The binder covers a largely helical face of a GatB/YqeY domain-containing protein from Lactobacillales, a surface rich in lysine and arginine and interspersed with methionine and phenylalanine. The binder is an antibody Fv. All structures and binding changes described here are a model's predictions, not experimental observations.

Target: MALLDQLNTDMKVAMKAKDKFKLSVIRMLKAAVQNAEINKGSALSEDEEIELLARELKQRKESEAEFRQADGNAIQTVAKKYLG

Starting design: VH: QVQLQQSDAELVKPGASVKISCKASGYTFTRFPMHWAKQKPEQGLEWIGYIDTAIGSAKYNEKFKGKATLTADKSSSTAYMQLNSLTSEDSAVYFCKREAEDHWGQGTTLTVSS VL: DIQMTQSPASLSVSVGETVTITCRASENIEEELAWYQQKQGKSPQLLVYAGDVLEDGVPSRFSGSGSGTQYSLKINSLQSEDFGSYYCQHIYKPPDTFGGGTRLEIK

Backbone model:
Amino acid sequence: MALLDQLNTDMKVAMKAKDKFKLSVIRMLKAAVQNAEINKGSALSEDEEIELLARELKQRKESEAEFRQADGNAIQTVAKKYLG
Amino acid sequence: QVQLQQSDAELVKPGASVKISCKASGYTFTRFPMHWAKQKPEQGLEWIGYIDTAIGSAKYNEKFKGKATLTADKSSSTAYMQLNSLTSEDSAVYFCKREAEDHWGQGTTLTVSS
Amino acid sequence: DIQMTQSPASLSVSVGETVTITCRASENIEEELAWYQQKQGKSPQLLVYAGDVLEDGVPSRFSGSGSGTQYSLKINSLQSEDFGSYYCQHIYKPPDTFGGGTRLEIK
């Protein structure tokens, strides 16, 4: 299942819950997927999607002064099916 | 409460550069990208771009690439937009806004005049 | 780029009337659409996001609807403070373009 389709679905759930921070996380991840697909020239494979999510989490952790548990939880919530 | 406070109005000459600031308070600055928009008198709004305030990467409307440069300073919770090579077409009110929707700065009027 | 066609460009109505403003996107934007009100000399203010979710503090006489490429903002029983300009914006993918605006004036 394409990550972008999952993100669109999760976006609608977050809209219903009026969760502005989760919406921002999902928009950030959608942007990352869109950029990766442009660079590749096609949709990402499932393994590439997992790698993308891992990179986004790592990049946020490396910005340490601002990293919060809630930031990590939001990314991991979207990634639950890939982390198993 | 959430507030976006922009820098004061600027009057500048053609060819100059200007740097407009947008100081955020009342929320965690790095949780929400900062967007910028342009509005000329009696005209609509144009989206300029955004900066991901957590990692410092920016995305631009193609129309504004080379014109605008977006940066963020996490330590002061301040986003910046630099506009280069100013012409009279750059005279407008410029707004910052948090992640597309819910909070806007008060606007910064830029007047480019010979 | 996704183009947003907003209509009408201006509208002259009386207090108490019901108004509908529309935005058409040139492609599916998956309900990632915001509506703003802008009073003269002020910054825009969010009314509706996600196509149909009313921002906290916005009066219930405002409502958003639509899906895909067609979206509407409805104002029931207009009040005197509702006159001004209205804009839609998609936030589906950059550039996050705005509609051309609707000027709502007292008749």

Numbering runs sequentially along each chain and follows no antibody scheme. Binder residues are marked VH or VL, and unmarked residues belong to the target. Each trial modifies the incumbent, the best design so far, and is compared with it.

Trial 1 combines VH F32D, P33Y and D52S with VL P94H. VH Phe32 lies against Lys20, Phe21 and Ser24, VH Asp52 pairs with Arg60, and the VH and VL prolines graze Ser24 and Gln34, respectively. Predicted binding is much weaker. The complex cannot be modelled reliably, though giving up both an aromatic contact and a salt bridge is a plausible cause.

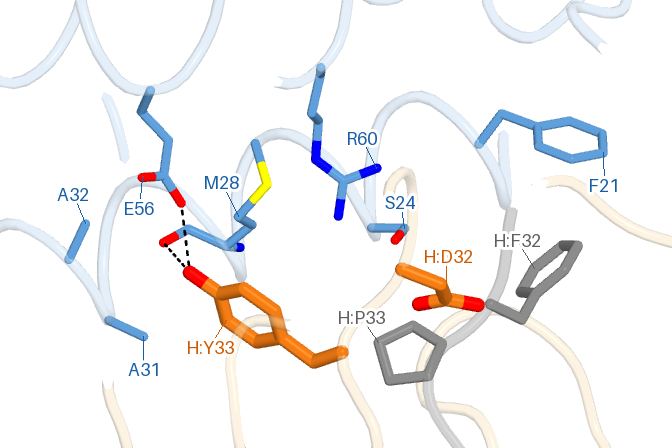
VH P33Y and F32D near Phe21, Ser24 and Met28, with old side chains gray, new ones orange and target residues blue. Only one of the repeated predictions is pictured each time, with dashes for its possible hydrogen bonds; some don't hold up in repeat predictions, and the text doesn't count them.

Trial 2 makes VH T30Y, F32I and D52G with VL P94Q, changing three of the same positions and VH Thr30, which has no lasting contact. Computed binding goes down. The binder shifts, and VH Tyr30 reaches Glu64, Phe67 and Asp71. However, VH Ile32 retains only Lys20 and the bridge to Arg60 disappears, losses that may outweigh the gain.

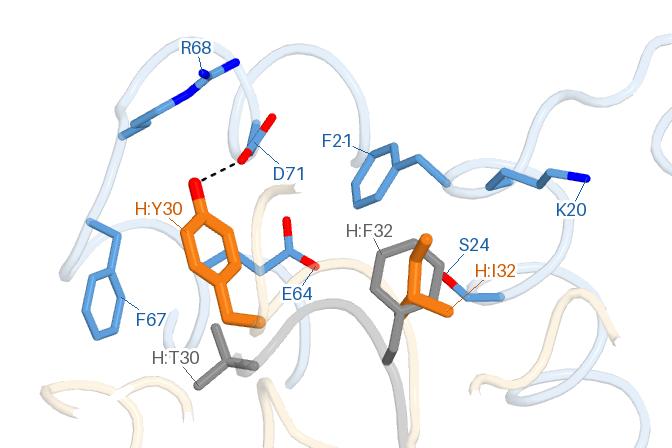
VH T30Y and F32I with Lys20, Phe21, Glu64, Phe67 and Asp71.

Trial 3 brings together VH E99D, VL Y49I and VL K93S. The old residues rest against Ser24 and Arg27, against Lys20, and lightly against Gln34, respectively. Predicted binding is stronger, and this becomes the incumbent. VH Asp99 hydrogen-bonds to Ser24 and forms a salt bridge with Arg27, suggesting that the shorter acid fits better. VL Ile49 meets Met15, and nearby CDR-L2 gains contacts with Lys16 and Lys18, so the credit cannot be assigned to one replacement.

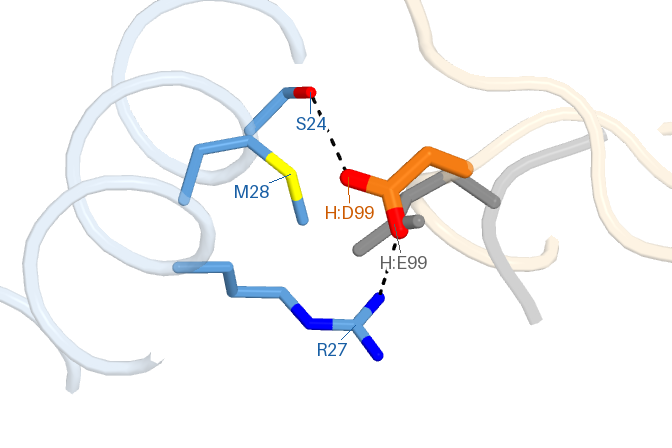
VH E99D beside Ser24, Arg27 and Met28.

Trial 4, VH F32W, enlarges the ring that lies against Lys20, Phe21 and Ser24. Computed binding goes down. The tryptophan keeps Phe21 and Ser24 but leaves Lys20, so the site appears to suit the shape of phenylalanine better.

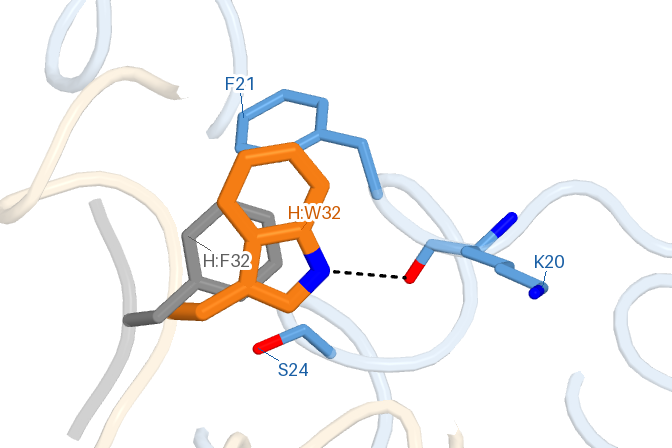
VH F32W with Lys20, Phe21 and Ser24.

Trial 5 replaces the same ring through VH F32L, alongside VH D102R and VL E30D. VH Asp102 touches Lys20, and VL Glu30 pairs with Lys12. The result is weaker predicted binding. VL Asp30 preserves its salt bridge, but VH Leu32 only skims the ring's former partners and VH Arg102 makes no stable contact. Looser packing and added positive charge could each be responsible.

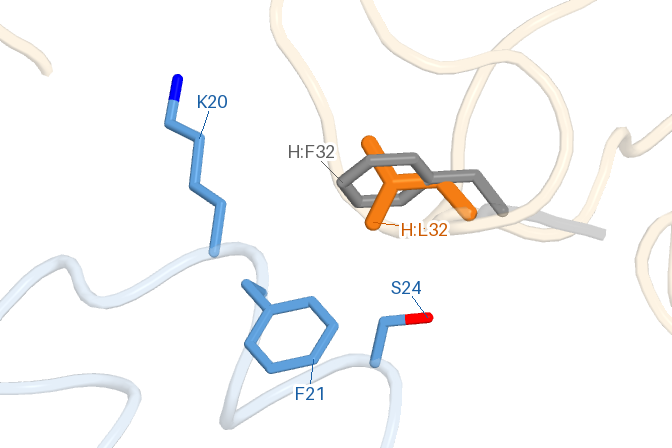
VH F32L with Lys20, Phe21 and Ser24.

Trial 6 makes VH T30L and R31D with VL E30N and E31D. VH Thr30 now grazes Phe67, VH Arg31 touches Phe21 and pairs with Glu64, and both VL glutamates pair with Lys12. Computed binding goes up, and all four replacements are carried forward. VH Leu30 settles against Phe67, while VL Asn30 hydrogen-bonds to Lys12 and the backbone of Asn8. These contacts may compensate for the lost salt bridges, the slight contact made by VL Asp31, and the like charges of VH Asp31 and nearby Asp71.

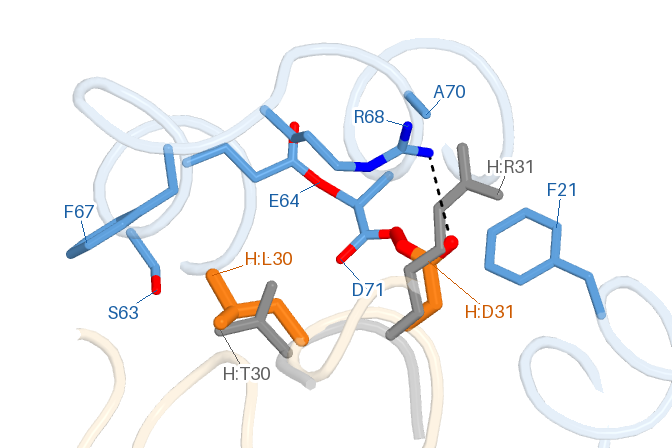
VH R31D and T30L near Phe21, Glu64, Phe67 and Asp71.

Trial 7, VL S93K, restores lysine where serine brushes Gln34. Predicted binding is essentially unchanged, and the serine stays. The lysine makes fuller contact with Gln34 to no evident benefit, suggesting that this position contributed little in trial 3.

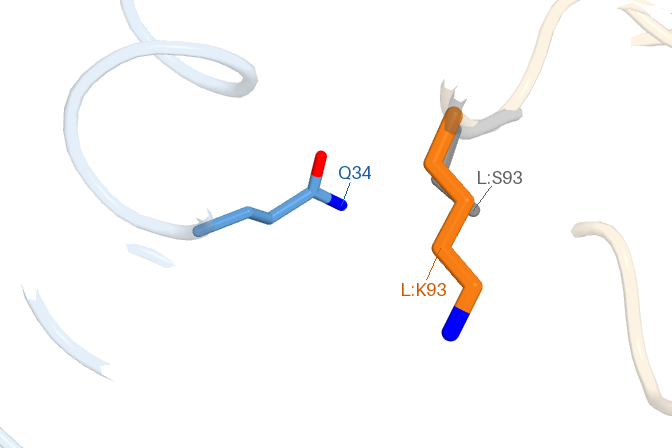
VL S93K beside Gln34.

Trial 8, VL D96Y, replaces an aspartate that forms a salt bridge with Arg27. Predicted binding is stronger, making this the incumbent. The tyrosine lies against Arg27, and further contacts appear: VH Ala100 with Leu23, VL Pro94 with Ala31, and a backbone hydrogen bond between VL Tyr92 and Gln34. Arg27 already has acidic partners in VH Asp99 and VH Glu101, so an aromatic face probably offers more than another charge that is costly to bury.

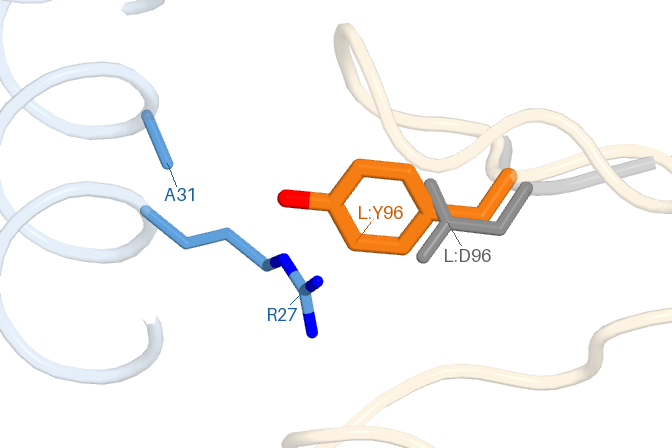
VL D96Y with Arg27 and Ala31.

Trial 9, VL Y92W, changes the tyrosine that rests on Lys30 and shares that bond with Gln34. Computed binding goes down. The tryptophan reaches Asn8, the backbone bond moves to Lys30, and VL Asn30 loses its hold on Asn8. The larger ring may be displacing a useful neighbour.

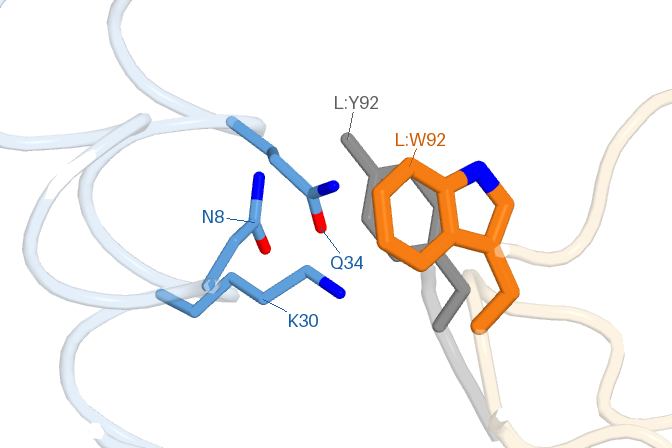
VL Y92W among Asn8, Lys30 and Gln34.

Trial 10, VL D31G, removes a side chain that only brushes Lys12 and Met15. Predicted binding is weaker. Glycine still grazes Met15, but contacts with Phe67, Leu23 and Lys30 vanish elsewhere. The local contacts do not explain this, though a more flexible loop or the loss of negative charge might.

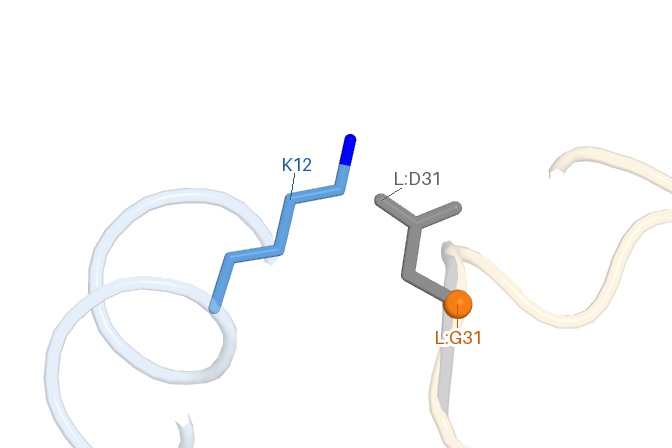
VL D31G near Lys12.

Trial 11, VH T28P, alters a threonine with no persistent target contact. Computed binding holds level, and the incumbent stands. The proline just reaches Gln69 and Asp71, consistent with a peripheral position.

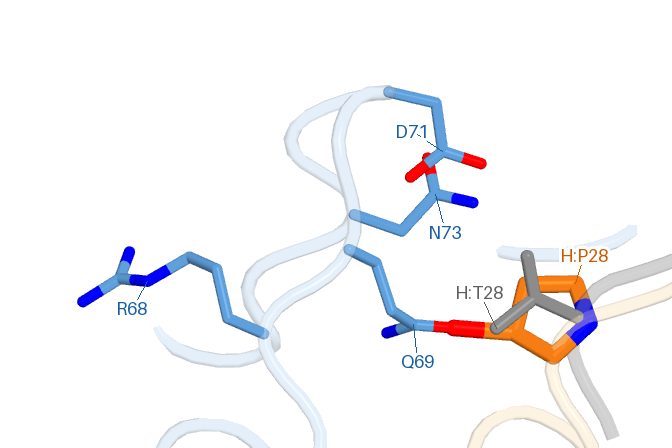
VH T28P near Gln69 and Asp71.

Trial 12 combines VH D99E with VL N30R, D56N and S93D. VH Asp99 engages Ser24 and Arg27, VL Asn30 holds Asn8 and Lys12, VL Asp56 pairs with Lys18, and VL Ser93 brushes Gln34. Computed binding goes down sharply. VH Glu99 keeps the bridge to Arg27 but lacks the hydrogen bond to Ser24, and VL Arg30 abandons the asparagine's partners for Asp5. VL Asn56 offers Lys18 only a neutral hydrogen bond. Together these changes seem to cost more than the new bond from VL Asp93 to Gln34 returns.

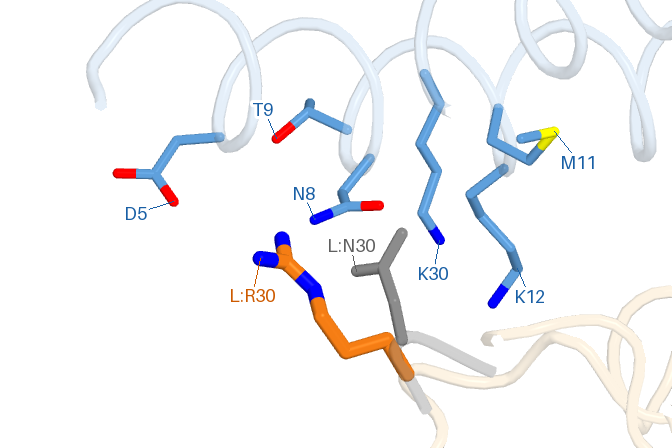
VL N30R with Asp5, Asn8 and Lys12.

Trial 13 makes VL N30L, I91L and S93R, at positions touching Asn8 and Lys12, Arg27, and Gln34, respectively. Predicted binding is about the same, and nothing is adopted. VL Leu30 touches Asn8 without hydrogen bonding, VL Leu91 keeps Arg27, and VL Arg93 only grazes Gln34. Unless the effects cancel, the hydrogen bonds of VL Asn30 are dispensable.

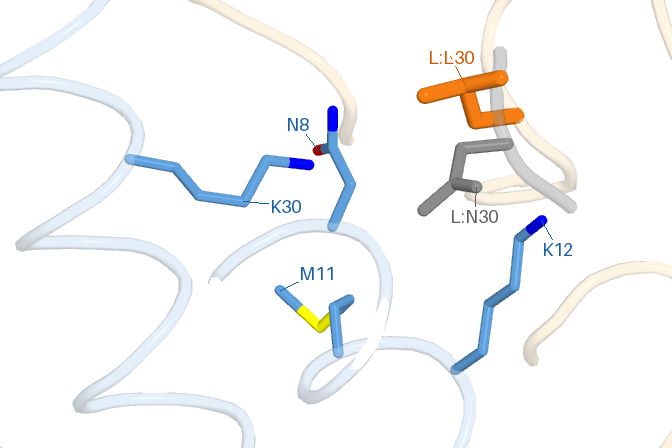
VL N30L near Asn8 and Lys12.

Trial 14 joins VH D52E, I55N and K59L to VL P94S. VH Asp52 pairs with Arg60, VH Ile55 lies along Gln59 and Arg60, VH Lys59 brushes Asn35, and VL Pro94 rests on Ala31. Predicted binding is weaker. VH Glu52 misses Arg60, instead touching Met28 and approaching the like-charged Glu56. VH Asn55 and VH Leu59 make only glancing contacts, and VL Ser94 none that lasts. Releasing Arg60 is a likely contributor, showing how an acid of a different length can lose its partner.

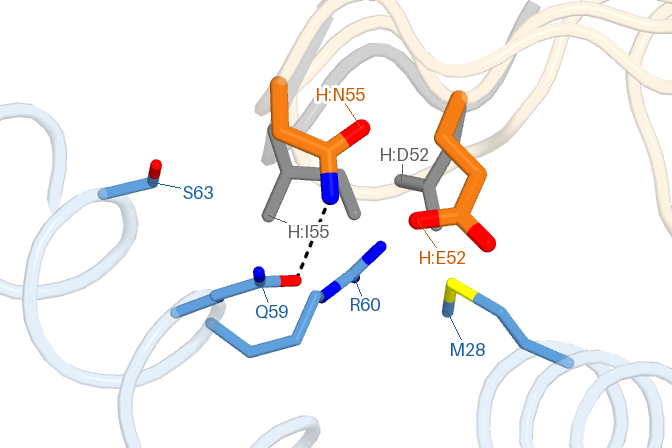
VH D52E and I55N with Met28, Gln59 and Arg60.

Trial 15 makes VH T28V and L30D with VL E55Q and Y92H. VH Thr28 is free of the target, VH Leu30 rests on Phe67, VL Glu55 pairs with Lys20, and VL Tyr92 engages Lys30 and Gln34. Computed binding goes down. VH Val28 grazes Arg68, and VH Asp30 trades Phe67 for a salt bridge to that arginine. VL Gln55 only hydrogen-bonds to Lys20, while VL His92 keeps Gln34 but loses Lys30. An exposed new ion pair probably cannot repay the lost packing and the lost bridge.

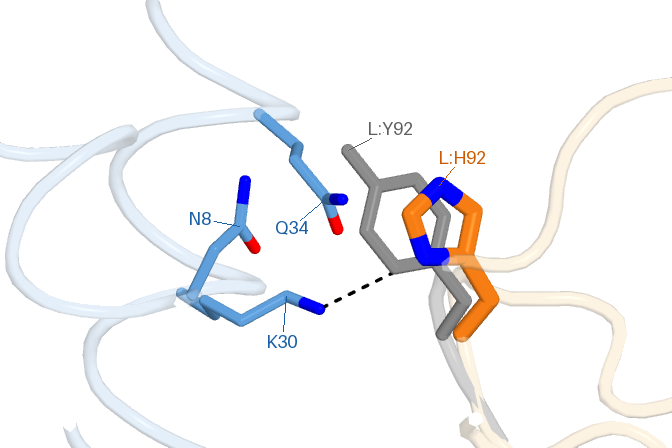
VL Y92H among Asn8, Lys30 and Gln34.

Trial 16, VH A100T, enlarges the alanine that nestles against Lys20 and Leu23. Predicted binding is far weaker. The threonine hydrogen-bonds to Arg27 instead, and VH Asp99, VL Ile91 and VL Tyr96 all lose their packing against that arginine. The branched side chain appears too large for the site, disturbing the arrangement around Arg27.

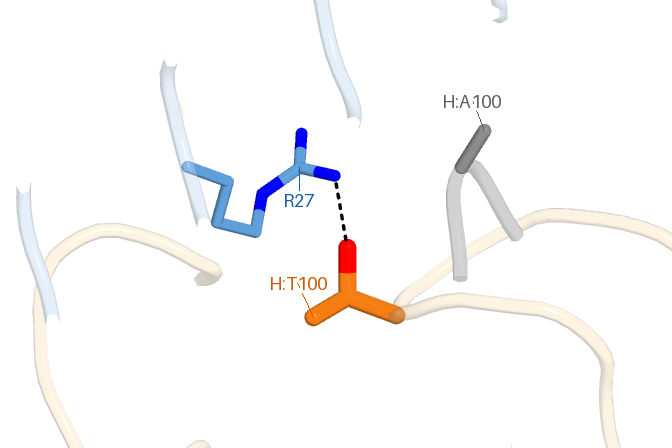
VH A100T beside Arg27, with the old binder laid onto the new pose.

Trial 17 combines VH D31N and D102R with VL D31E and D56T. The old aspartates touch, in order, Phe21, Lys20, Lys12 and Met15 (lightly), and Lys18 (through a salt bridge). Computed binding goes down steeply. Both residues at position 31 keep their contacts, but VH Arg102 puts positive charge beside Lys20, VL Thr56 gives up the bridge, and VH Asp99 loses its bond to Ser24. A poorer charge match with this basic patch is the likely cause.

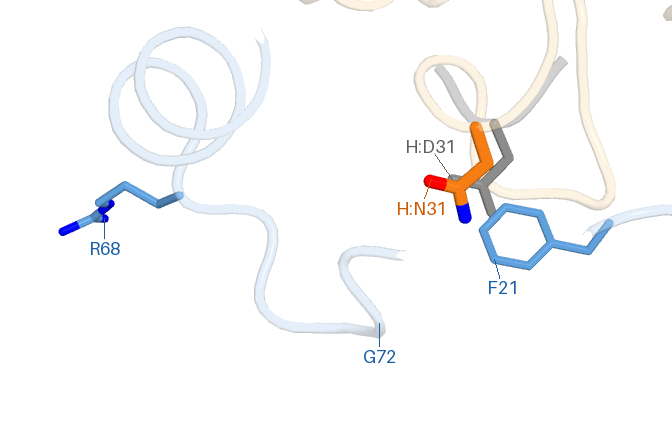
VH D31N near Phe21 and Arg68.

The best design is the incumbent from trial 8, with much stronger predicted binding than the start. It carries VH T30L, R31D and E99D, and VL E30N, E31D, Y49I, K93S and D96Y.

Final design: VH: QVQLQQSDAELVKPGASVKISCKASGYTFLDFPMHWAKQKPEQGLEWIGYIDTAIGSAKYNEKFKGKATLTADKSSSTAYMQLNSLTSEDSAVYFCKRDAEDHWGQGTTLTVSS VL: DIQMTQSPASLSVSVGETVTITCRASENINDELAWYQQKQGKSPQLLVIAGDVLEDGVPSRFSGSGSGTQYSLKINSLQSEDFGSYYCQHIYSPPYTFGGGTRLEIK

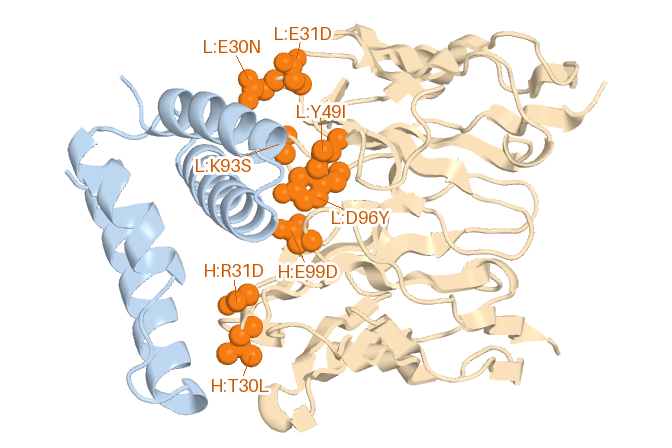
The final complex, with the target pale blue, the binder pale orange and side chains that differ from the start as orange spheres.

The predictions favor a binder that surrounds Arg27 with both charge and packing: acids at VH 99 and 101, an aliphatic residue at VL 91 and tyrosine at VL 96, with a small alanine at VH 100. They favor phenylalanine at VH 32 against Lys20, Phe21 and Ser24, and tyrosine at VL 92 against Lys30. With less certainty, since these positions changed only in groups, they favor leucine at VH 30 for Phe67, aspartate and isoleucine at VH 52 and 55 for Arg60, and acids at VL 55 and 56 for Lys20 and Lys18. VH 28 and VL 93 appear tolerant. The changes to avoid are extra bulk at VH 100, tryptophan at VH 32 or VL 92, glycine at VL 31, and probably positive charge facing Lys20.